Q: The target is a GatB/YqeY domain-containing protein from the Terrabacteria group: MLAEKINNDLKEAMKNKDSFKLGVIRMIKGAMQLAKPNPREELTDDDVIQVISKQIKMRKDAIEQFEAAGREDLVLQNKKEIEILSSYMPEEMSLEELNKTIDKVFEEVKPTSSKDMGLIMKNISPLVKGRADMSLVNKLIKERLG

The starting minibinder is: DDDDDDDLRARVKRAMLQLAQLRYLGDIPFVLEQAAESGDDGEDAVREARRRLNRILAKFRAEVRRVLRQ

The predicted pose of the binder on its target:
């Protein structure tokens, strides 16, 4: 389970005195604790992936601002943090896999216009969440509707 | 132009503050859970939780001041 892996990595980072990785994992665990419906209920792997994906996105957005301001120190630090966060994410879908998945949903849903975008996304989102860039997914869907 | 530079500075500060929340406030949920688990040592548990929260918040406030003064 992903939560168990994160807990074990926390203990390992403490033992190895890897303060940089420890800091990243502590930020993950804090966000996981806040996301729990109650303190004693464990998150599913999908919940944990959502938490981590949000932290990756926040850092990518921050990097854009830091690059524009010439703050390469902050860019480098955040890229290193993203590397650690990404190690917990499922392997990203190839473009070929993504297209096949979208085509399958289109065959099942048989959308007729952009008004069906919500229905398409409802069927696609669980299949690709955490494994694909949702901006790219939206682009590929719009190309098929258009 | 001066307006574009001010806007960039604001966006940089906003990004820095958002990341500071993750870095400095991440231990708060664990302090609260530990306090809830203390059982019959309620007054000691409250005092310890307050000390740990104050330390966390002091570091966060210092970082916020540092960011806003740039």

A: All structures and binding effects here are computed, not measured.

Q: Binder Arg23 lies against target Met27 and forms a salt bridge with Glu81, while binder Gln70 grazes target Arg71. Are p.Arg23Asn and p.Gln70Glu predicted to make the binder less sticky?

A: Yes, far less sticky in the prediction. No reliable bound arrangement emerges, so the cause is unclear. The parent sequence stays.

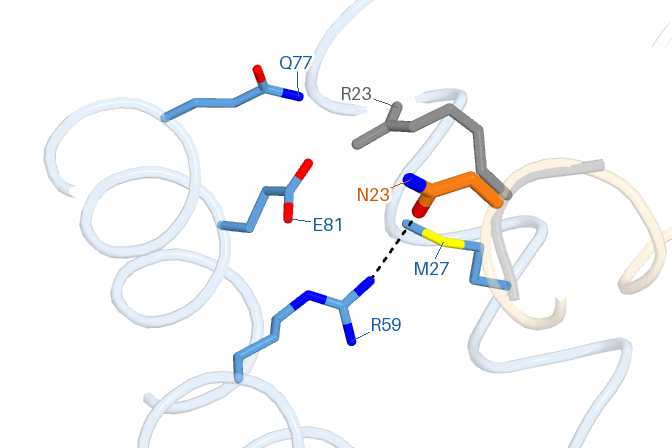
Binder p.Arg23Asn near target Met27 and Glu81, with the old side chain gray, the new one orange and target residues blue. In every panel, a dashed line is a polar contact in that particular model; the text goes by what most predictions agree on, which may be fewer bonds.

Q: Binder Arg11 hydrogen-bonds to target Gln65, and Ala15 meets target Ala62 and Phe66. Does the p.Arg11Ser, p.Ala15Met variant gain or lose predicted affinity?

A: It loses much predicted affinity. Serine keeps the hydrogen bond and methionine reaches Gln65, but binder residues 11 and 12 stop packing there. Methionine may crowd a spot suited to alanine.

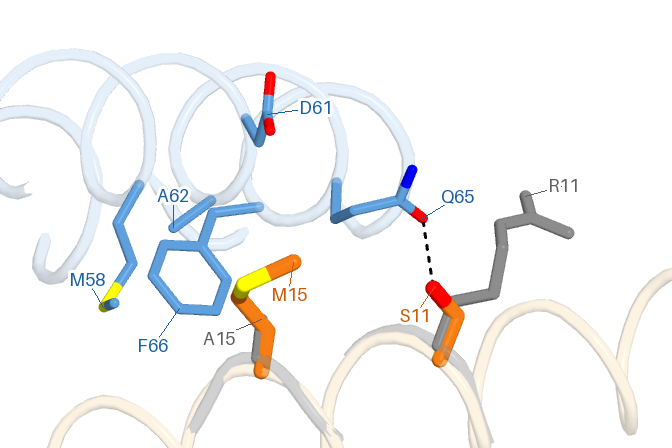
Binder p.Arg11Ser and p.Ala15Met beside target Ala62, Gln65 and Phe66.

Q: Is p.Arg23Glu with p.Gln70Arg, at the binder positions facing target Met27, Glu81 and Arg71, expected to increase affinity?

A: No; a large decrease is expected. Binder Glu23 only skims Met27, and Arg70 finds no lasting partner. Replacing a salt bridge with an acid near Glu81 plausibly contributes.

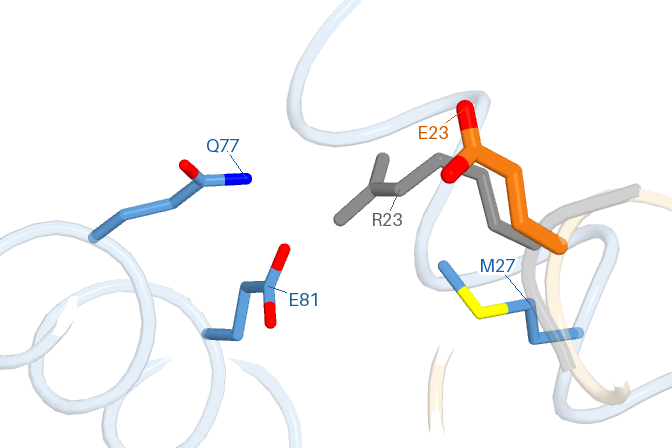
Binder p.Arg23Glu near target Met27 and Glu81.

Q: Binder Arg11 and Val12 both touch target Gln65, and Val12 also meets Phe66. Is weaker binding predicted with p.Arg11Pro and p.Val12Ile?

A: Yes, much weaker binding is predicted. Isoleucine adds target Ala69, but proline loses the hydrogen bond. Lacking a backbone amide hydrogen, it may also disturb the binder's first helix.

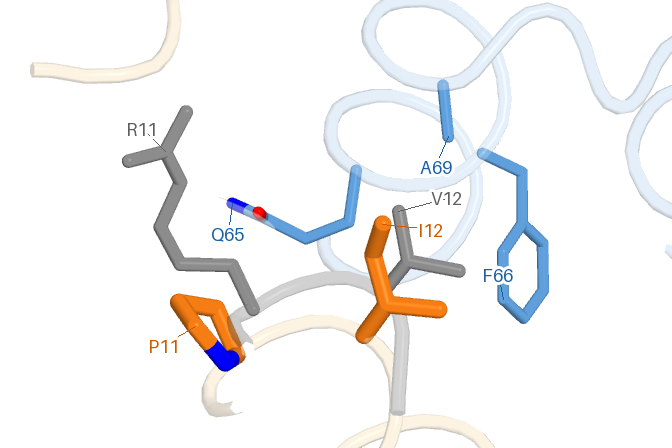
Binder p.Arg11Pro and p.Val12Ile beside target Gln65, Phe66 and Ala69.

Q: Binder Leu19 rests on target Phe66, and Glu33 brushes target Pro39. Do p.Leu19Phe and p.Glu33Gln reduce modelled stickiness?

A: Yes, the modelled binder is less sticky. Phenylalanine adds target Met58, Arg59 and Ala62, and glutamine hydrogen-bonds to target Gln33 and the Pro39 backbone. However, binder Val12, Ala15 and Arg23 lose contacts, perhaps displaced by the ring.

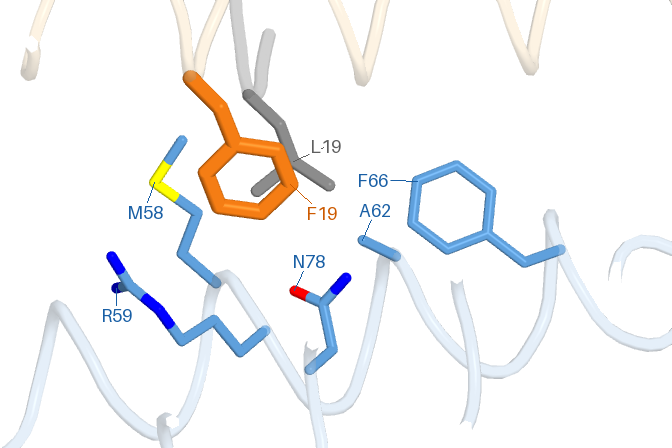
Binder p.Leu19Phe among target Met58, Arg59, Ala62 and Phe66.

Q: Binder Leu8 covers target Ala68 and Ala69, and Leu22 sits against target Met27, Gln55 and Met58. Do p.Leu8Asn and p.Leu22Asn gain or lose computed affinity?

A: Computed affinity falls sharply. Binder Asn8 loses Ala68, and Asn22 loses Met27 while hydrogen-bonding to target Gln55 and Arg59. Polar bonds seem a poor exchange for hydrophobic packing.

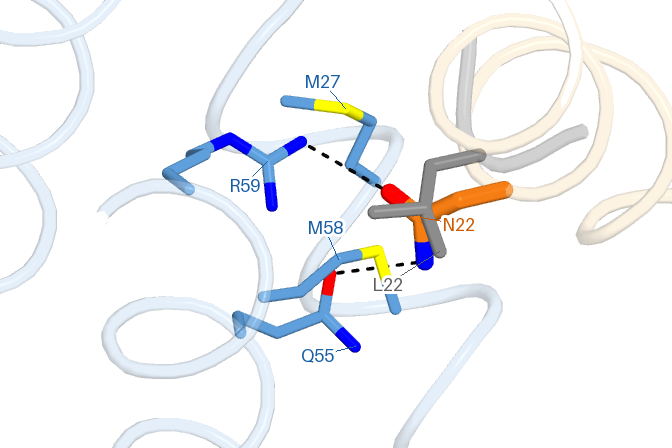
Binder p.Leu22Asn among target Met27, Gln55, Met58 and Arg59.

Q: Are p.Leu19Lys and p.Glu33Tyr, replacing the residues by target Phe66 and Pro39, expected to increase affinity?

A: No; a decrease is expected. Lysine leaves Phe66 and bonds with target Asn78 and Glu81, while tyrosine engages Pro39 and Arg40. The binder shifts and its Arg23 loses Glu81, so the new contacts may merely displace existing ones.

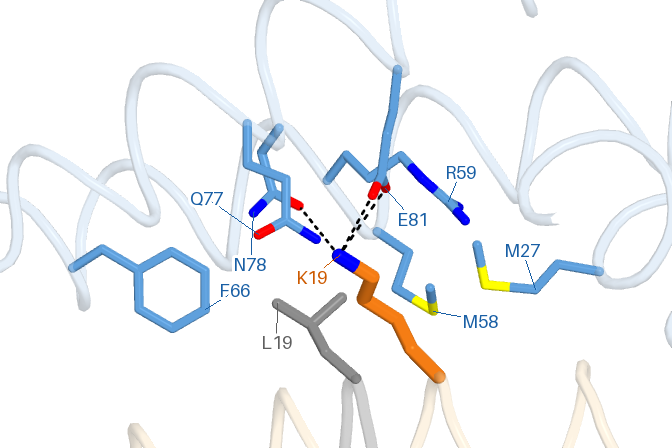
Binder p.Leu19Lys near target Phe66, Asn78 and Glu81.

Q: Binder Pro29 touches target Gly30, Gln33 and Leu34, while Ala58, in the second helix, has no stable contact. Is weaker binding expected with p.Pro29Val and p.Ala58Arg?

A: No; better binding is expected, and this becomes the parent sequence. Valine keeps Gly30 and Gln33, and binder Arg58 stays off the target. Binder Leu25 gains target Leu34, and Phe30 trades target Lys29 for Leu10 and Met14, although the Arg23 salt bridge disappears. Removing proline may let the helix settle, but neither mutation is tested alone.

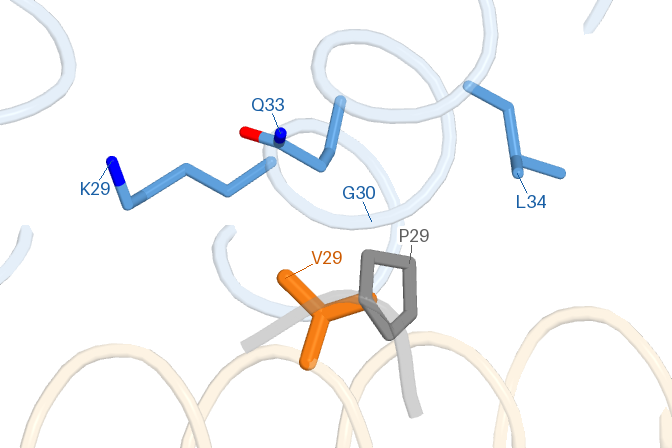
Binder p.Pro29Val beside target Gly30, Gln33 and Leu34.

Q: In this parent, binder Asp27 and Glu33 form salt bridges with target Arg26 and Lys29, respectively. Are p.Asp27Glu and p.Glu33Ile predicted to make it less sticky?

A: Yes, less sticky by prediction. Both bridges vanish, and isoleucine only grazes target Gln33. Glutamate keeps the charge at binder position 27, so side-chain length may matter too.

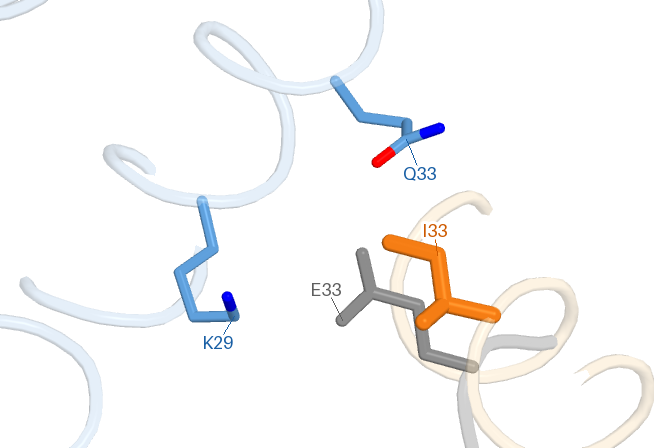
Binder p.Glu33Ile near target Lys29 and Gln33.

Q: Binder Leu19 touches target Phe66, and Phe30 lies against target Leu10, Met14 and Arg26. Do p.Leu19Glu and p.Phe30Tyr gain or lose predicted affinity?

A: Neither; predicted affinity is about the same, and the parent stays. Tyrosine keeps the ring's contacts. Glutamate leaves Phe66 for target Met27 and a salt bridge with Arg59, and binder Arg23 regains Glu81. These gains may be offset by the lost packing and glutamate's closeness to the like-charged Glu81.

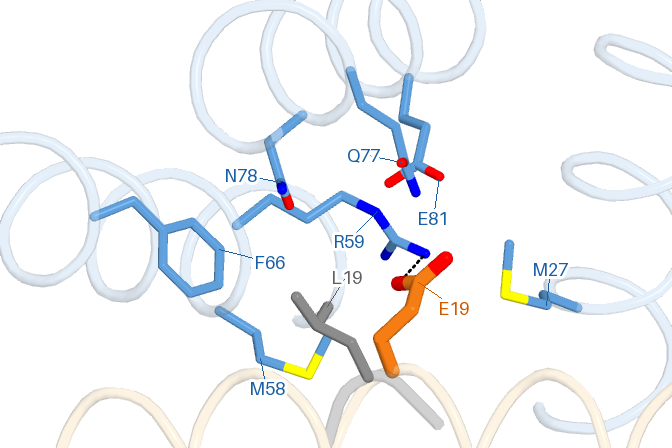
Binder p.Leu19Glu near target Met27, Arg59, Phe66 and Glu81.

Q: Binder Val29 meets target Gly30 and Gln33, next to Phe30 on target Leu10, Met14 and Arg26. Are p.Val29Leu and p.Phe30Val expected to increase affinity?

A: No; a steep drop is expected. Leucine trades Gln33 for target Leu34, and the new valine retains only Arg26. It is probably too short to reach the hydrophobic patch that the ring covers.

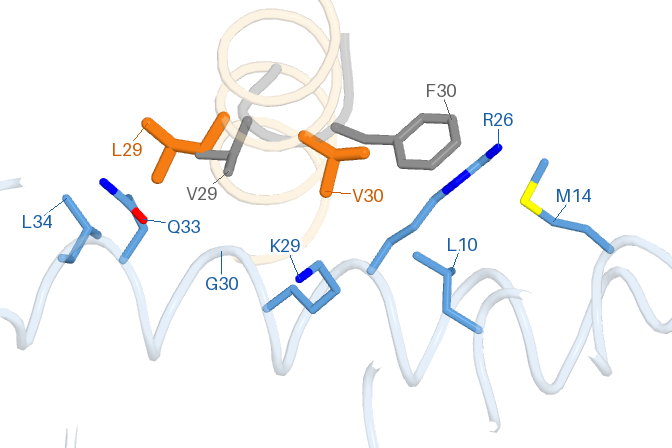
Binder p.Val29Leu and p.Phe30Val near target Leu10, Met14, Arg26 and Leu34.

Q: Binder Leu8 contacts target Ala68 and Ala69, and Leu22 contacts target Met27 and Met58. Is weaker binding predicted with p.Leu8Val and p.Leu22Glu?

A: Yes, weaker binding is predicted. Valine loses Ala68, and glutamate loses Met58 while bonding with target Gln55 and Arg59. Again, polar bonds apparently fail to repay the leucines' packing.

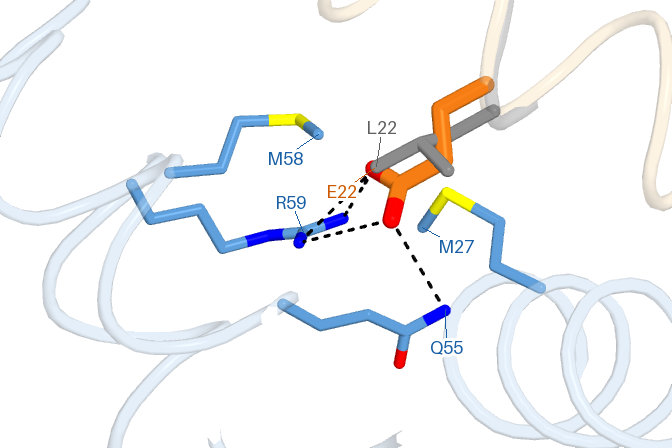
Binder p.Leu22Glu among target Met27, Gln55, Met58 and Arg59.

Q: Binder Gly26 lightly touches target Arg26, Met27 and Gly30, and Phe30 covers target Leu10 and Met14. Do p.Gly26Leu and p.Phe30Tyr reduce predicted stickiness?

A: Yes, predicted stickiness collapses, with no dependable complex. Since this tyrosine is tolerated alongside p.Leu19Glu, suspicion falls on leucine, which may not fit where glycine approaches the target helix.

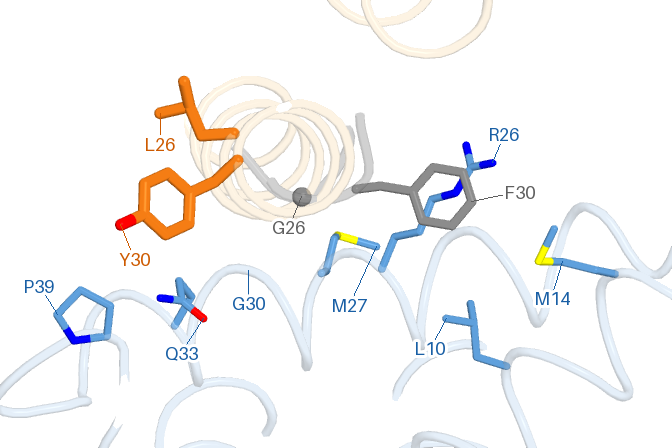
Binder p.Gly26Leu and p.Phe30Tyr, laid onto the parent's pose, near target Met14, Arg26, Met27 and Gly30.

Q: Do p.Asp27Ser and p.Glu33Arg, replacing the partners of target Arg26 and Lys29, gain or lose modelled affinity?

A: They lose a great deal of modelled affinity. Serine skims target Gly30, and arginine hydrogen-bonds to the backbone of target Gln33 and Lys36. The binder shifts, loosening its hold on target Gln65 and Met27. Both acids probably help anchor it.

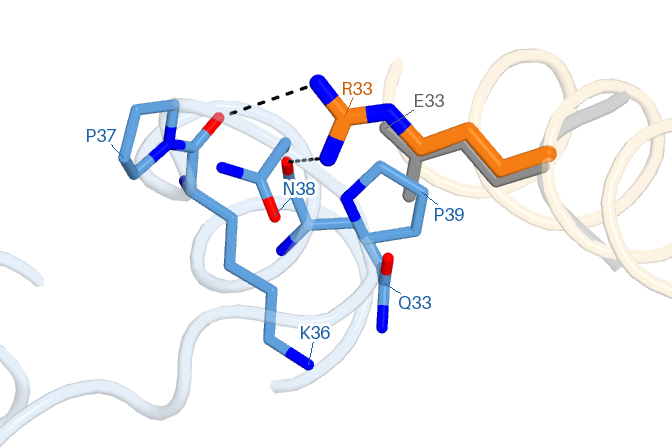
Binder p.Glu33Arg near target Gln33, Lys36 and Pro39, with the old binder laid onto the new pose.

Q: Binder Arg11 hydrogen-bonds to target Gln65, and Leu25 touches target Gly30 and Leu34. Are p.Arg11Gln and p.Leu25Thr expected to increase affinity?

A: No; little change is expected, and the parent stays. Glutamine only brushes Gln65, and threonine keeps just Leu34, suggesting that the hydrogen bond is dispensable.

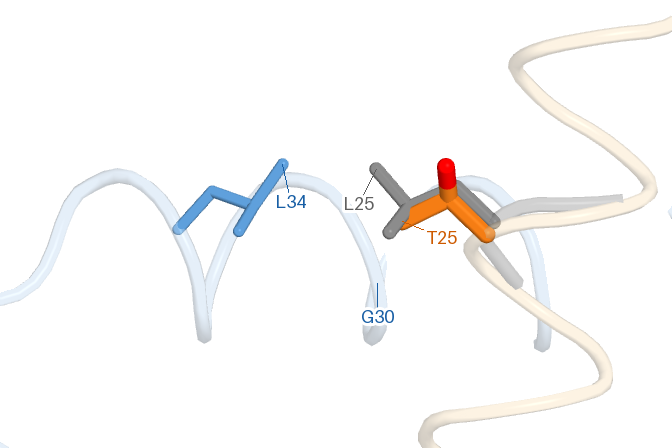
Binder p.Leu25Thr near target Gly30 and Leu34.

Q: Binder Leu25 rests on target Gly30 and Leu34, while Val67, in the second helix, makes no lasting contact. Is weaker binding expected with p.Leu25Val and p.Val67Ile?

A: No; better binding is expected, making this the parent sequence. Valine keeps both partners and isoleucine stays off the target, so the contacts do not explain the gain.

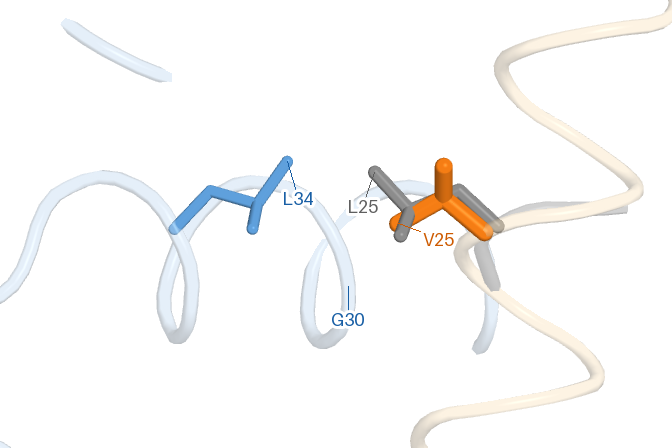
Binder p.Leu25Val near target Gly30 and Leu34.

Q: Which design is best overall?

A: This one, carrying p.Leu25Val, p.Pro29Val, p.Ala58Arg and p.Val67Ile. It has a confidently modelled interface and far better predicted binding than the start: DDDDDDDLRARVKRAMLQLAQLRYVGDIVFVLEQAAESGDDGEDAVREARRRLNRILRKFRAEVRRILRQ

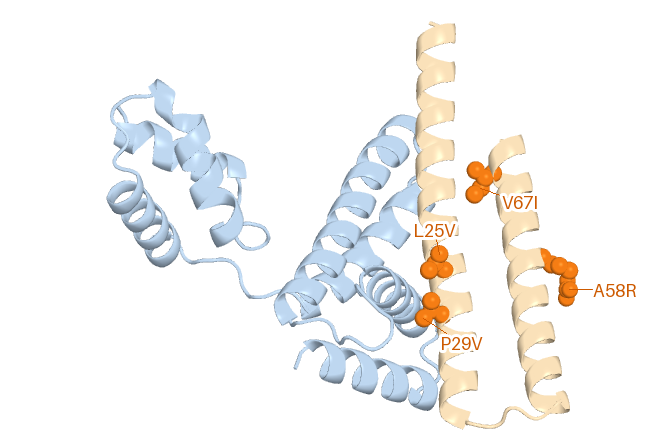
The final complex, with the target pale blue, the binder pale orange and side chains that differ from the start as orange spheres.

Q: What does this target want from a binder?

A: With the caution that every mutation comes paired, the predictions favor one helix with a largely hydrophobic face. Binder Leu8, Val12, a small Ala15 and Met16 cover the target around Phe66, Ala69 and Leu74. Leu22 meets the target's Met27 and Met58, with Arg23 also on Met27. Further along, they favor valines at binder positions 25 and 29, glycine at 26, an aromatic ring at 30 for target Leu10 and Met14, and Asp27 and Glu33 opposite target Arg26 and Lys29.

Binder positions 11 and 19 tolerate some substitutions. The predictions disfavor bulk at 15 or 26, proline at 11, polar residues at 22, and giving up Arg23, the ring or the two acids. New hydrogen bonds and salt bridges appear to help little when they cost existing packing.